# Mutating an antibody Fv against a MoaD/ThiS family protein

The target, a MoaD/ThiS family protein from Thermoprotei: MIRLHGILREESNTRELIVEGRCLTEVIEKLPESVRKVIMKYSQYLLILVNGKRVYDLTAVLEDNDIVDMIPPAGGGIL

The starting Fv, with heavy (H:) and light (L:) chains each numbered sequentially: VH: QVQLQETGGGLVQPGGSMKISCVTSGFSLSNSFMSWVRQSPGKGLEWVAEIISYEDIETTYYAPSVKGRFTVSRDDSQNMVYLQMNNLRAEDTGIYYCAQDLGNGYIFAYWGQGTTVTVSS VL: DIVLTQTPLTLPVSPGQRATISCRASQSLKTSLGTYLNWYQQKPGQPPKLLVHAVSNLASGVPARFSGSGSGTDFTLTIHPVEPEDFATYYCQQGSRLPATFGGGTKLEIK

Predicted structure:
């Protein structure tokens, strides 16, 4: 399951999706284009958690019941 | 304005415990990525622990050198981040900073002034 | 853990000159999301101050005389021209792999 947070949720009009795939690269390719475009727009700033753990390698193997959280930049900081 | 201030450092014997605090303001602690980073002459700058909070998500990470001995936590109502340090060792001596990470690559944009922890007999 | 090796350890320069500080990572810092190599300045008695994030992005309020570059395992921070207030210690730091790690520092000194 993929969960979208904050501005990702707002711009995609999607809170969560169930998508099958061996890794995040495959999962992202299977997303609706409107959702995938929002994810790609913010990709450099995105925090991705798999079962609560930071992931930077989108080719890492996923398991069937993995929970993926996609989190936009947070806090009061502006770069 | 993001402001961070550490308190609670001092002298402690090896094997002892200490809890240090970070008072936060200027942002929502419940939607933040906070880290502890320490600095010592022997090991330089070293990332210690992180608490990520966003909506219904809360998760923590620890450097291998402190995992199992240190616990990071928060109290949103008090705007506080804590680091509970148990079974302290001489190599844990240093200046402890709380820092705000922007959530994509451990980009420590805001730092407190630090509090000194000294582990000595 | 990723080891960041900074060179030189100490860099004597005169104001107005170019300073170039190198950071070498023990493995590639490239990720699917970006390359997270950051640079900090630290003066005595102060916390580190973020200068550059994600290789080449200047933090807010950092003068244009600072620039970062590099890729993969090899990165540089350049200061040109060096100003009197730039004499400090500079650290690279990676956030591409857990745990985040820092370089040993480069002390920029007046020549």
């Amino acid at each position: 399951m993929i969960r979208l947070h904050g501005i990702l949720r707002e711009e995609s009009n999607t809170r969560e999706l169930i998508v099958e795939g061996r890794c995040l690269t495959e999962v992202i390719e299977k997303l609706p284009e409107s959702v995938r475009k929002v994810i790609m727009k913010y990709s450099q700033y995105l925090l991705i958690l798999v079962n609560g753990k930071r992931v930077y390698d989108l080719t890492a193997v996923l398991e069937d019941n993995d929970i993926v959280d996609m989190i936009p930049p947070a806090g009061g900081g502006i770069l | 304005q993001v402001q961070l201030q550490e308190t609670g450092g001092g002298l402690v014997q090896p094997g002892g415990s200490m809890k240090i605090s970070c008072v936060t303001s200027g942002f929502s602690l419940s939607n933040s990525f906070m880290s502890w980073v320490r600095q010592s002459p022997g090991k330089g700058l070293e990332w210690v622990a992180e608490i990520i909070s966003y909506e219904d998500i809360e998760t923590t990470y620890y450097a291998p050198s402190v995992k199992g001995r240190f616990t990071v936590s928060r109290d949103d109502s008090q705007n506080m981040v804590y680091l509970q340090m148990n079974n302290l060792r001489a190599e844990d001596t240093g200046i402890y900073y709380c820092a705000q990470d922007l959530g994509n690559g451990y980009i420590f944009a805001y730092w407190g002034q630090g509090t000194t922890v000294t582990v000595s007999s | 853990d990723i080891v960041l090796t900074q060179t030189p350890l100490t860099l004597p320069v005169s104001p107005g000159q170019r300073a170039t500080i190198s950071c070498r990572a023990s493995q590639s810092l490239k990720t699917s999301l970006g390359t997270y190599l950051n640079w900090y300045q630290q003066k005595p008695g102060q916390p580190p101050k973020l200068l550059v994030h994600a290789v080449s992005n200047l933090a807010s309020g950092v003068p244009a005389r600072f620039s970062g570059s590099g890729s993969g395992t090899d990165f540089t921070l350049t200061i040109h021209p060096v100003e009197p207030e730039d004499f400090a210690t500079y650290y690279c730091q990676q956030g591409s792999r857990l745990p985040a790690t820092f370089g040993g520092g480069t002390k920029l000194e007046i020549k």

None of these binders was made or assayed, so every structure and binding effect is a prediction.

## Around the loops of both chains

What does H:p.Gln100Tyr, at the base of CDR-H3, do?

Result: Predicted affinity is about the same, and the starting design remains the current lead. Glutamine and tyrosine both only graze the target's glycine-rich tail. Nearby, H:Asn31 loses its backbone hydrogen bond with target Gly75.

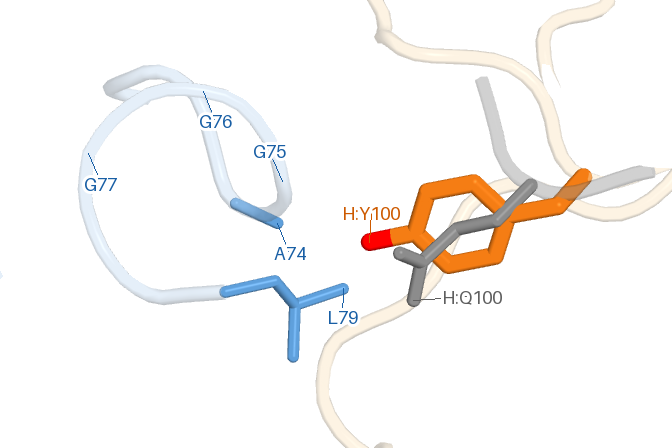
H:p.Gln100Tyr beside target Ala74 to Gly77, with the old side chain gray, the new one orange and target residues blue. In every panel, a dashed line is a polar contact in that particular model; the text follows the consensus of the predictions, so the two can differ.

How does L:p.Leu33Asp in CDR-L1 fare?

Result: This mutant is expected to be a much weaker binder and is dropped. The leucine rests against target Ile48, where a charge would plausibly be unwelcome. The mutant cannot be placed reliably on the target, so its contacts are unknown.

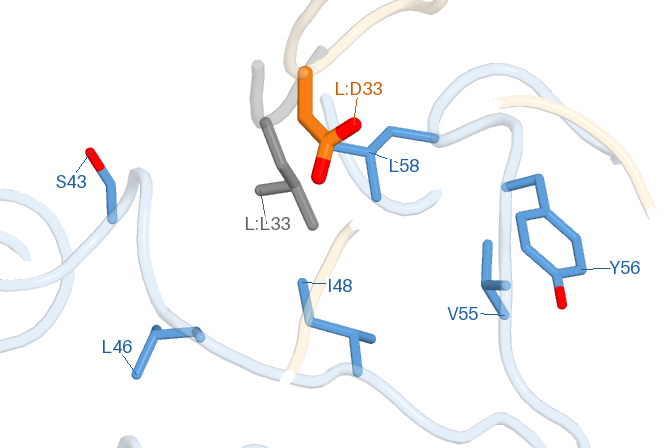
L:p.Leu33Asp with target Leu46, Ile48, Tyr56 and Leu58.

What follows from L:p.Leu98Ile in CDR-L3?

Result: Predicted affinity hardly moves, so leucine stays. Either isomer lies against target Arg54, although the mutant loses the hydrogen bond from H:Tyr106 to that arginine.

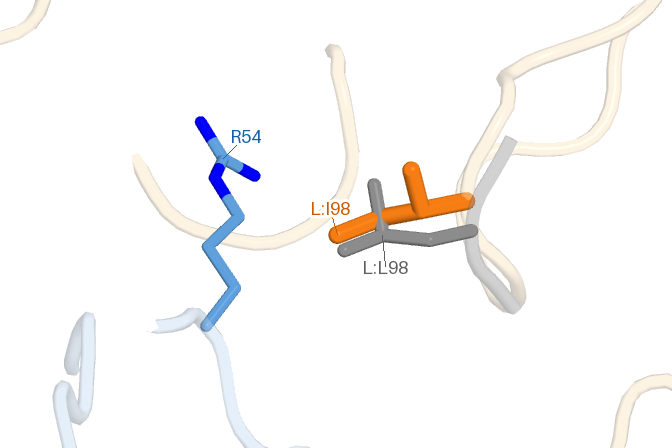
L:p.Leu98Ile next to target Arg54.

What is the effect of L:p.Ser32Asp in CDR-L1?

Result: Predicted affinity is higher, and this becomes the current lead. Like serine, aspartate hydrogen-bonds with the backbones of target Tyr56 and Leu58 and leans on Leu58. It also brings a like charge near target Asp57, while H:Asn104 loses contact with target Tyr45. These contacts do not explain the gain.

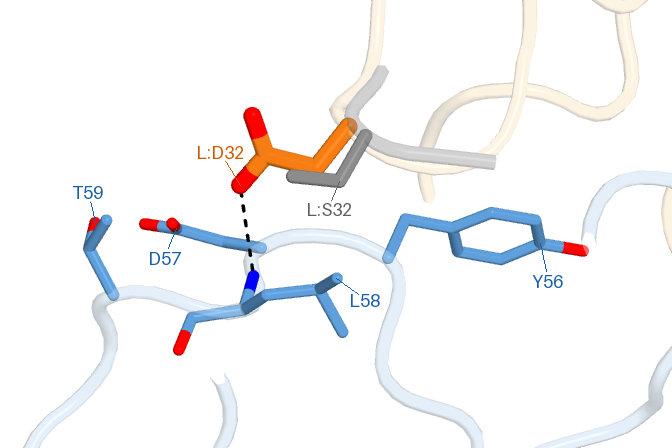
L:p.Ser32Asp alongside target Tyr56, Asp57 and Leu58.

## The heavy chain over the target's strands

What happens with H:p.Phe33Val in CDR-H1?

Result: The mutant is expected to bind about as well and is not adopted. Phenylalanine covers target Leu47, Ile71 and Ala74, whereas the smaller valine scarcely reaches Leu47 and Arg54. New contacts elsewhere, including H:Ile57 against target Leu49, may compensate.

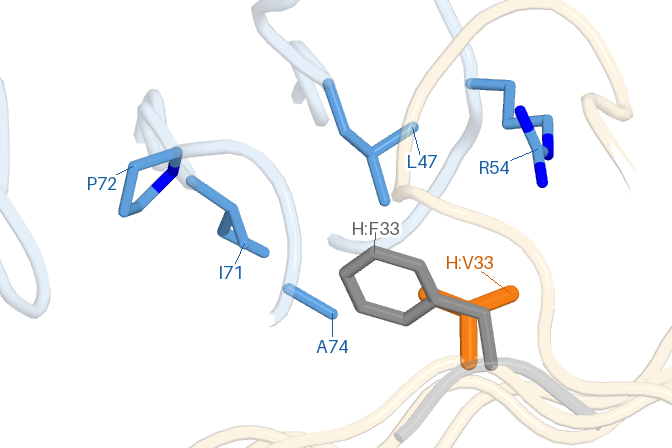
H:p.Phe33Val facing target Leu47, Arg54, Ile71 and Ala74.

And H:p.Phe33Tyr at the same position?

Result: Predicted affinity is essentially unchanged, and phenylalanine stays. Tyrosine preserves the ring's contacts and adds a hydrogen bond to the backbone of target Pro72, but H:Tyr106 loses its bond to target Arg54.

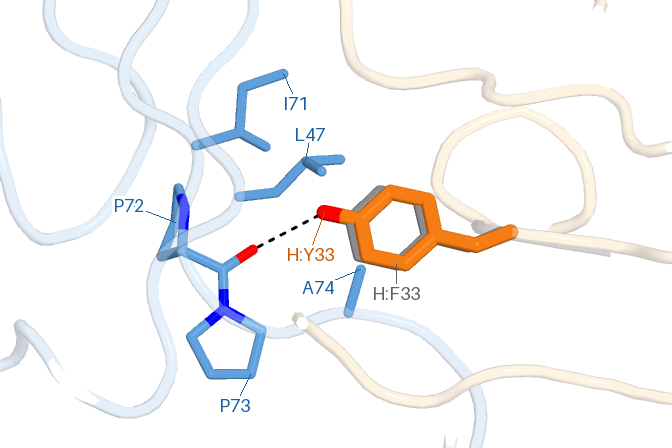
H:p.Phe33Tyr with target Leu47, Ile71, Pro72 and Ala74.

How does H:p.Tyr54Ile + H:p.Ile57Leu + H:p.Asp101Gly + L:p.Ser96Lys compare?

Result: Predicted affinity is similar, so the current lead stands. H:Ile54 keeps target His5 and Ile71 but trades Gly6 and Pro72 for Leu49. H:Leu57 leaves target His5, Asp69 and Ile71, and H:Gly101 gives up a salt bridge to target Arg54. L:Lys96, like serine, only brushes target Tyr56. New CDR-H3 hydrogen bonds to the backbones of target Tyr45, Leu46 and Ile48 may offset the losses.

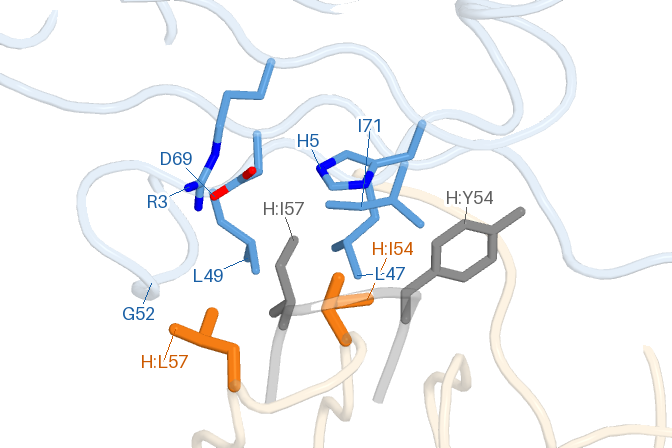
H:p.Tyr54Ile + H:p.Ile57Leu over target His5, Leu49, Asp69 and Ile71.

## The target's tail and its Tyr56 loop

What does H:p.Gly103Met do in CDR-H3?

Result: The mutant is expected to be a much stronger binder and becomes the current lead. Glycine merely skims target Arg54, while methionine settles against target Tyr45, Pro73 and Leu79, probably covering an unused hydrophobic patch. H:Tyr110 and L:Ser60 also gain contacts with the target's tail.

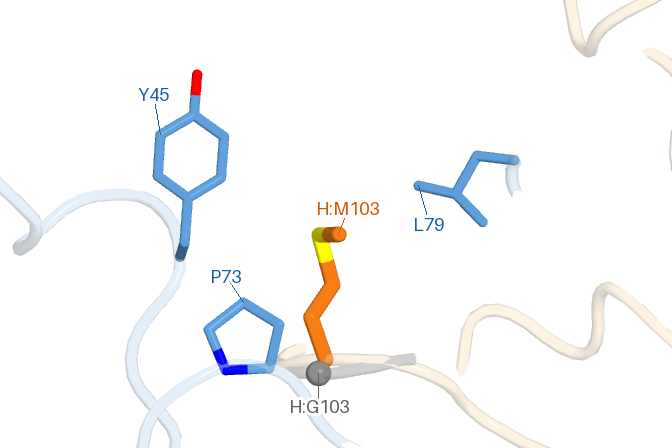
H:p.Gly103Met among target Tyr45, Pro73 and Leu79.

What comes of L:p.Tyr36Asp in CDR-L1?

Result: Predicted affinity is far lower, and tyrosine stays. Its ring lies against target Tyr56, whereas the short, charged aspartate finds no lasting partner. Lost aromatic packing is a likely cause, though heavy-chain contacts with target Gly75 and Gly76 also disappear.

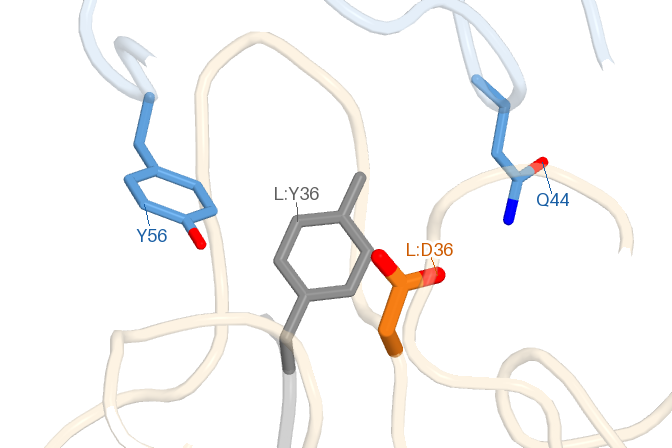
L:p.Tyr36Asp near target Gln44 and Tyr56.

How does CDR-H3 respond to H:p.Leu102Phe?

Result: A weaker binder is expected, so the current lead is kept. The backbone hydrogen bond with target Ala74 and packing against Ile78 and Leu79 persist, while contact shifts from target Gly75 to Gly77. That shift does not clearly account for the loss.

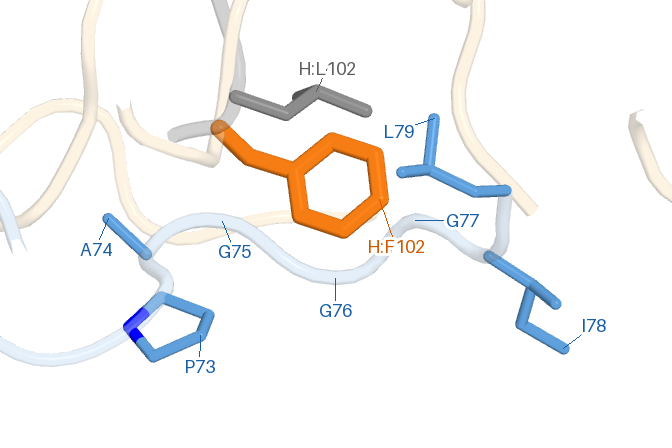
H:p.Leu102Phe along target Pro73 to Leu79.

What about H:p.Glu55Asn + H:p.Leu102Phe + L:p.Thr31Val + L:p.Tyr36Leu?

Result: Predicted affinity is much lower, and the set is dropped. H:Asn55 loses glutamate's salt bridge to target Arg9 and its hydrogen bonds to His5 and Gly6. H:Phe102 stays on the tail without the bond to target Ala74. L:Val31 still touches target Tyr56, but L:Leu36 lets go of it. No single mutation can be blamed.

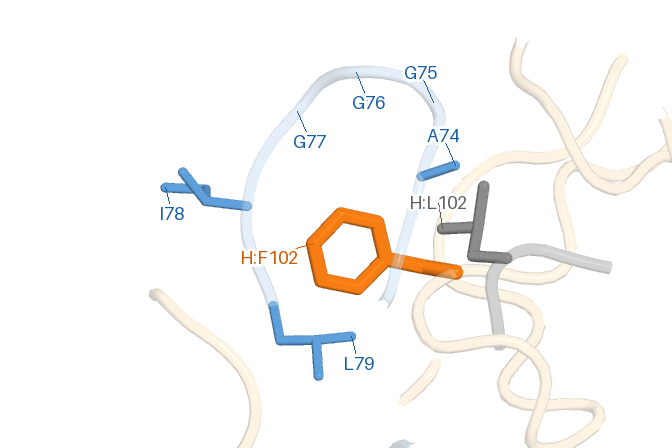
H:p.Leu102Phe, one mutation of the set, beside target Ala74 to Leu79.

What is the outcome of H:p.Tyr54Glu + H:p.Asp56Glu + H:p.Tyr106Phe + L:p.Asp32Arg?

Result: This is expected to be a far weaker binder and is set aside. In the current lead, H:Tyr54 covers the target surface around His5 and Ile71, H:Asp56 grazes His5, H:Tyr106 bonds to target Arg54, and L:Asp32 holds the Tyr56 loop. The mutant's modelled placement is too uncertain to show what is lost.

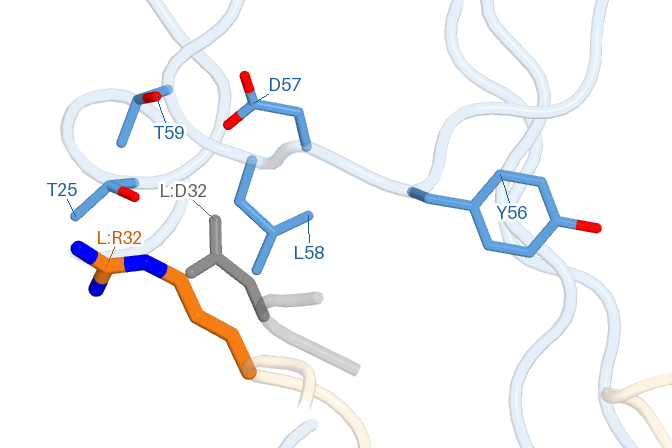
L:p.Asp32Arg, one mutation of the set, near target Tyr56, Asp57 and Leu58.

What does L:p.Thr31Met in CDR-L1 bring?

Result: Predicted affinity is sharply lower, so threonine stays. Both residues contact target Tyr56, leaving no obvious local explanation. The longer chain may shift the Fv, since heavy-chain packing against target Leu49, Gly52 and Gly75 is reduced.

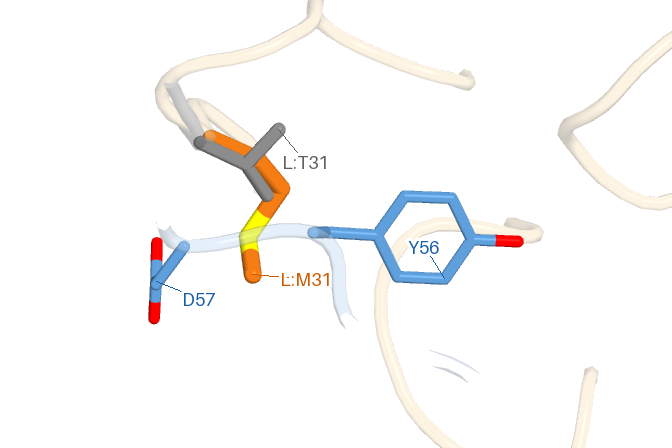
L:p.Thr31Met beside target Tyr56 and Asp57.

## Around target Leu47 and out to the rim

How does H:p.Phe33Gln in CDR-H1 fare?

Result: Predicted affinity is lower, and the current lead holds. Glutamine keeps target Leu47 but loses Ile71 and Ala74, while H:Tyr54 slips off target His5 and Gly6. Valine shed packing here without penalty in an earlier lead, so glutamine's polarity or the changed background may matter more than the missing ring.

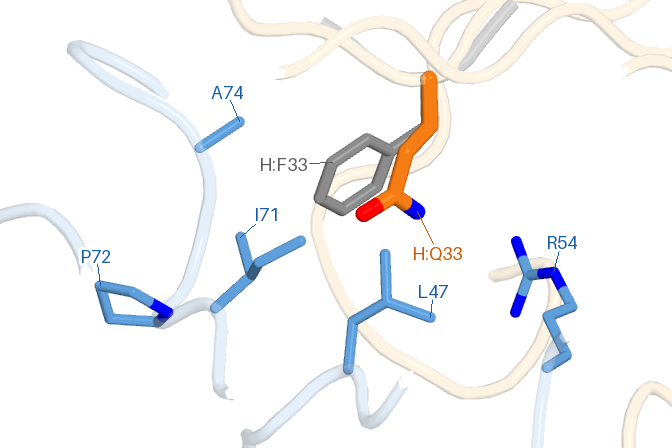
H:p.Phe33Gln facing target Leu47, Ile71 and Ala74.

What happens with H:p.Phe33Gln + H:p.Leu102Phe + H:p.Asn104Met + L:p.Tyr36Trp?

Result: The combination is expected to be a stronger binder and becomes the current lead. H:Asn104 contacts target Leu46, Leu47 and Tyr56; its replacement spans Leu47, Ile48, Arg54, Val55 and Tyr56, and hydrogen-bonds through its backbone to Arg54 and Tyr56. L:Trp36 keeps a ring against target Tyr56. H:Gln33 retains only target Leu47, and H:Phe102 rests on target Gly77 and Leu79, losing the Ala74 bond.

Those last two mutations each lower predicted affinity alone. The gain may therefore come from the methionine, the tryptophan or interplay within the set, but no mutant separates them.

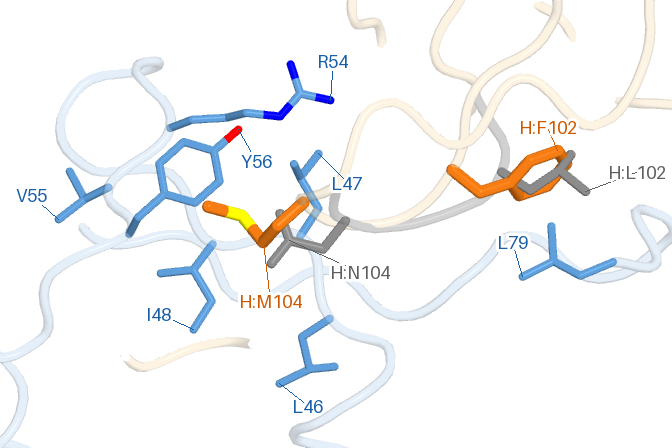
H:p.Asn104Met + H:p.Leu102Phe with target Leu47, Ile48, Arg54, Tyr56 and Leu79.

What does H:p.Asp56Gln do in CDR-H2?

Result: Predicted affinity stays about level, and aspartate is retained. Glutamine gives up the salt bridge to target Arg3, while H:Glu55 gains contact with target His5. The bridge may be worth little, as is common for ion pairs exposed to water.

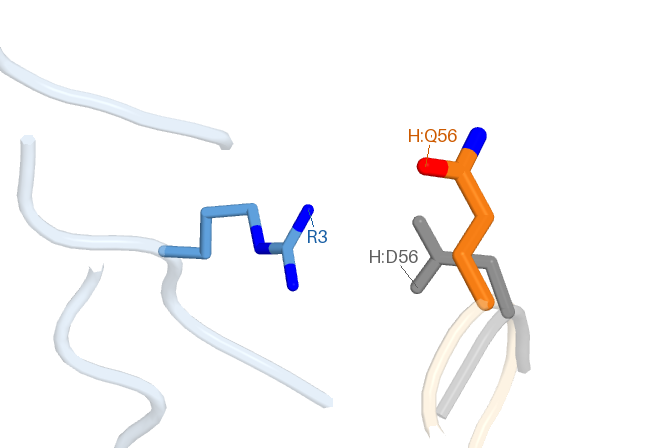
H:p.Asp56Gln next to target Arg3.

How does H:p.Ile57Leu + L:p.Asp32Asn + L:p.Ser60Asn + L:p.Ser96Thr compare?

Result: A much weaker binder is expected, and none of these is kept. L:Asn32 still touches target Leu58 but loses the hydrogen bonds to the Tyr56 and Leu58 backbones. H:Leu57 keeps target Leu49 but leaves Asp69, and the bridge to target Arg3 breaks. L:Asn60 adds contact with target Ile78, while L:Thr96 remains marginal. A loosened Tyr56 loop is a plausible cause, though it is not isolated.

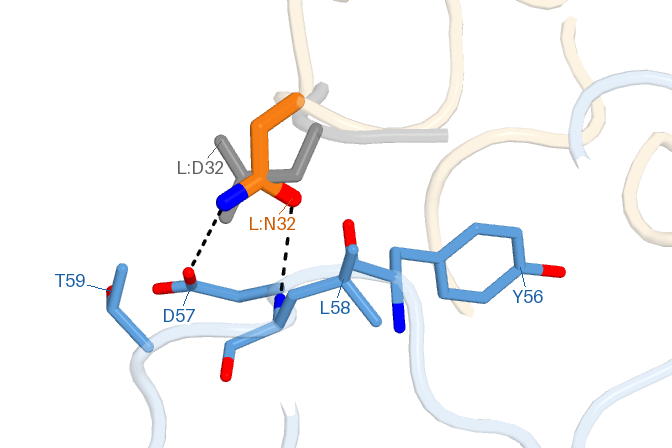
L:p.Asp32Asn, one mutation of the set, alongside target Tyr56, Asp57 and Leu58.

What is the effect of L:p.Lys30Gln in CDR-L1?

Result: Predicted affinity is much the same, and lysine stays. Neither side chain makes lasting contact with the target, which probably explains the indifference.

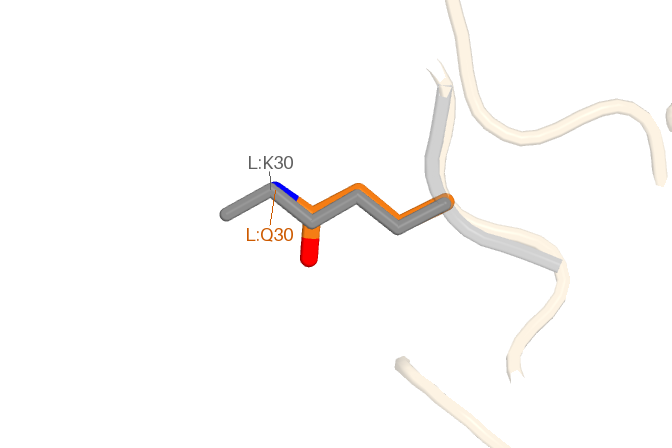
L:p.Lys30Gln, with no target residue near enough to draw.

## The whole interface

The best design carries L:p.Ser32Asp + H:p.Gly103Met + H:p.Phe33Gln + H:p.Leu102Phe + H:p.Asn104Met + L:p.Tyr36Trp. Its interface is modelled with confidence, and its predicted affinity is far higher than the starting design's.

Its sequence: VH: QVQLQETGGGLVQPGGSMKISCVTSGFSLSNSQMSWVRQSPGKGLEWVAEIISYEDIETTYYAPSVKGRFTVSRDDSQNMVYLQMNNLRAEDTGIYYCAQDFMMGYIFAYWGQGTTVTVSS VL: DIVLTQTPLTLPVSPGQRATISCRASQSLKTDLGTWLNWYQQKPGQPPKLLVHAVSNLASGVPARFSGSGSGTDFTLTIHPVEPEDFATYYCQQGSRLPATFGGGTKLEIK

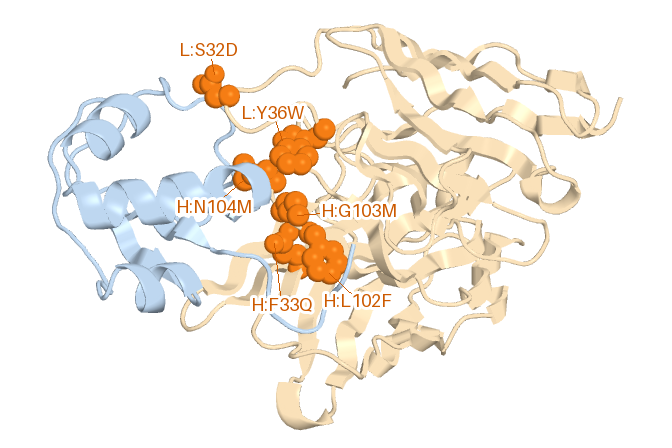
The final complex, with the target pale blue, the binder pale orange and side chains that differ from the start as orange spheres.

The predictions favor hydrophobic reach from CDR-H3. The clearest case is H:Met103 against target Tyr45 and Leu79; H:Met104, spanning target Leu47 and Tyr56, is supported only in combination. Around the target's Tyr56 loop, they favor compact L:Thr31, L:Asp32 with its backbone hydrogen bonds, hydrophobic L:Leu33 and an aromatic ring at L:36. Acidic H:Glu50 and H:Asp101 meet target Arg54, and H:Glu55 meets target Arg9, though none is mutated alone.

The predictions argue against aspartate at L:33 or L:36, methionine at L:31, and H:Gln33 or H:Phe102 introduced singly. They are largely indifferent to the single mutations tried at H:56, H:100, L:30 and L:98.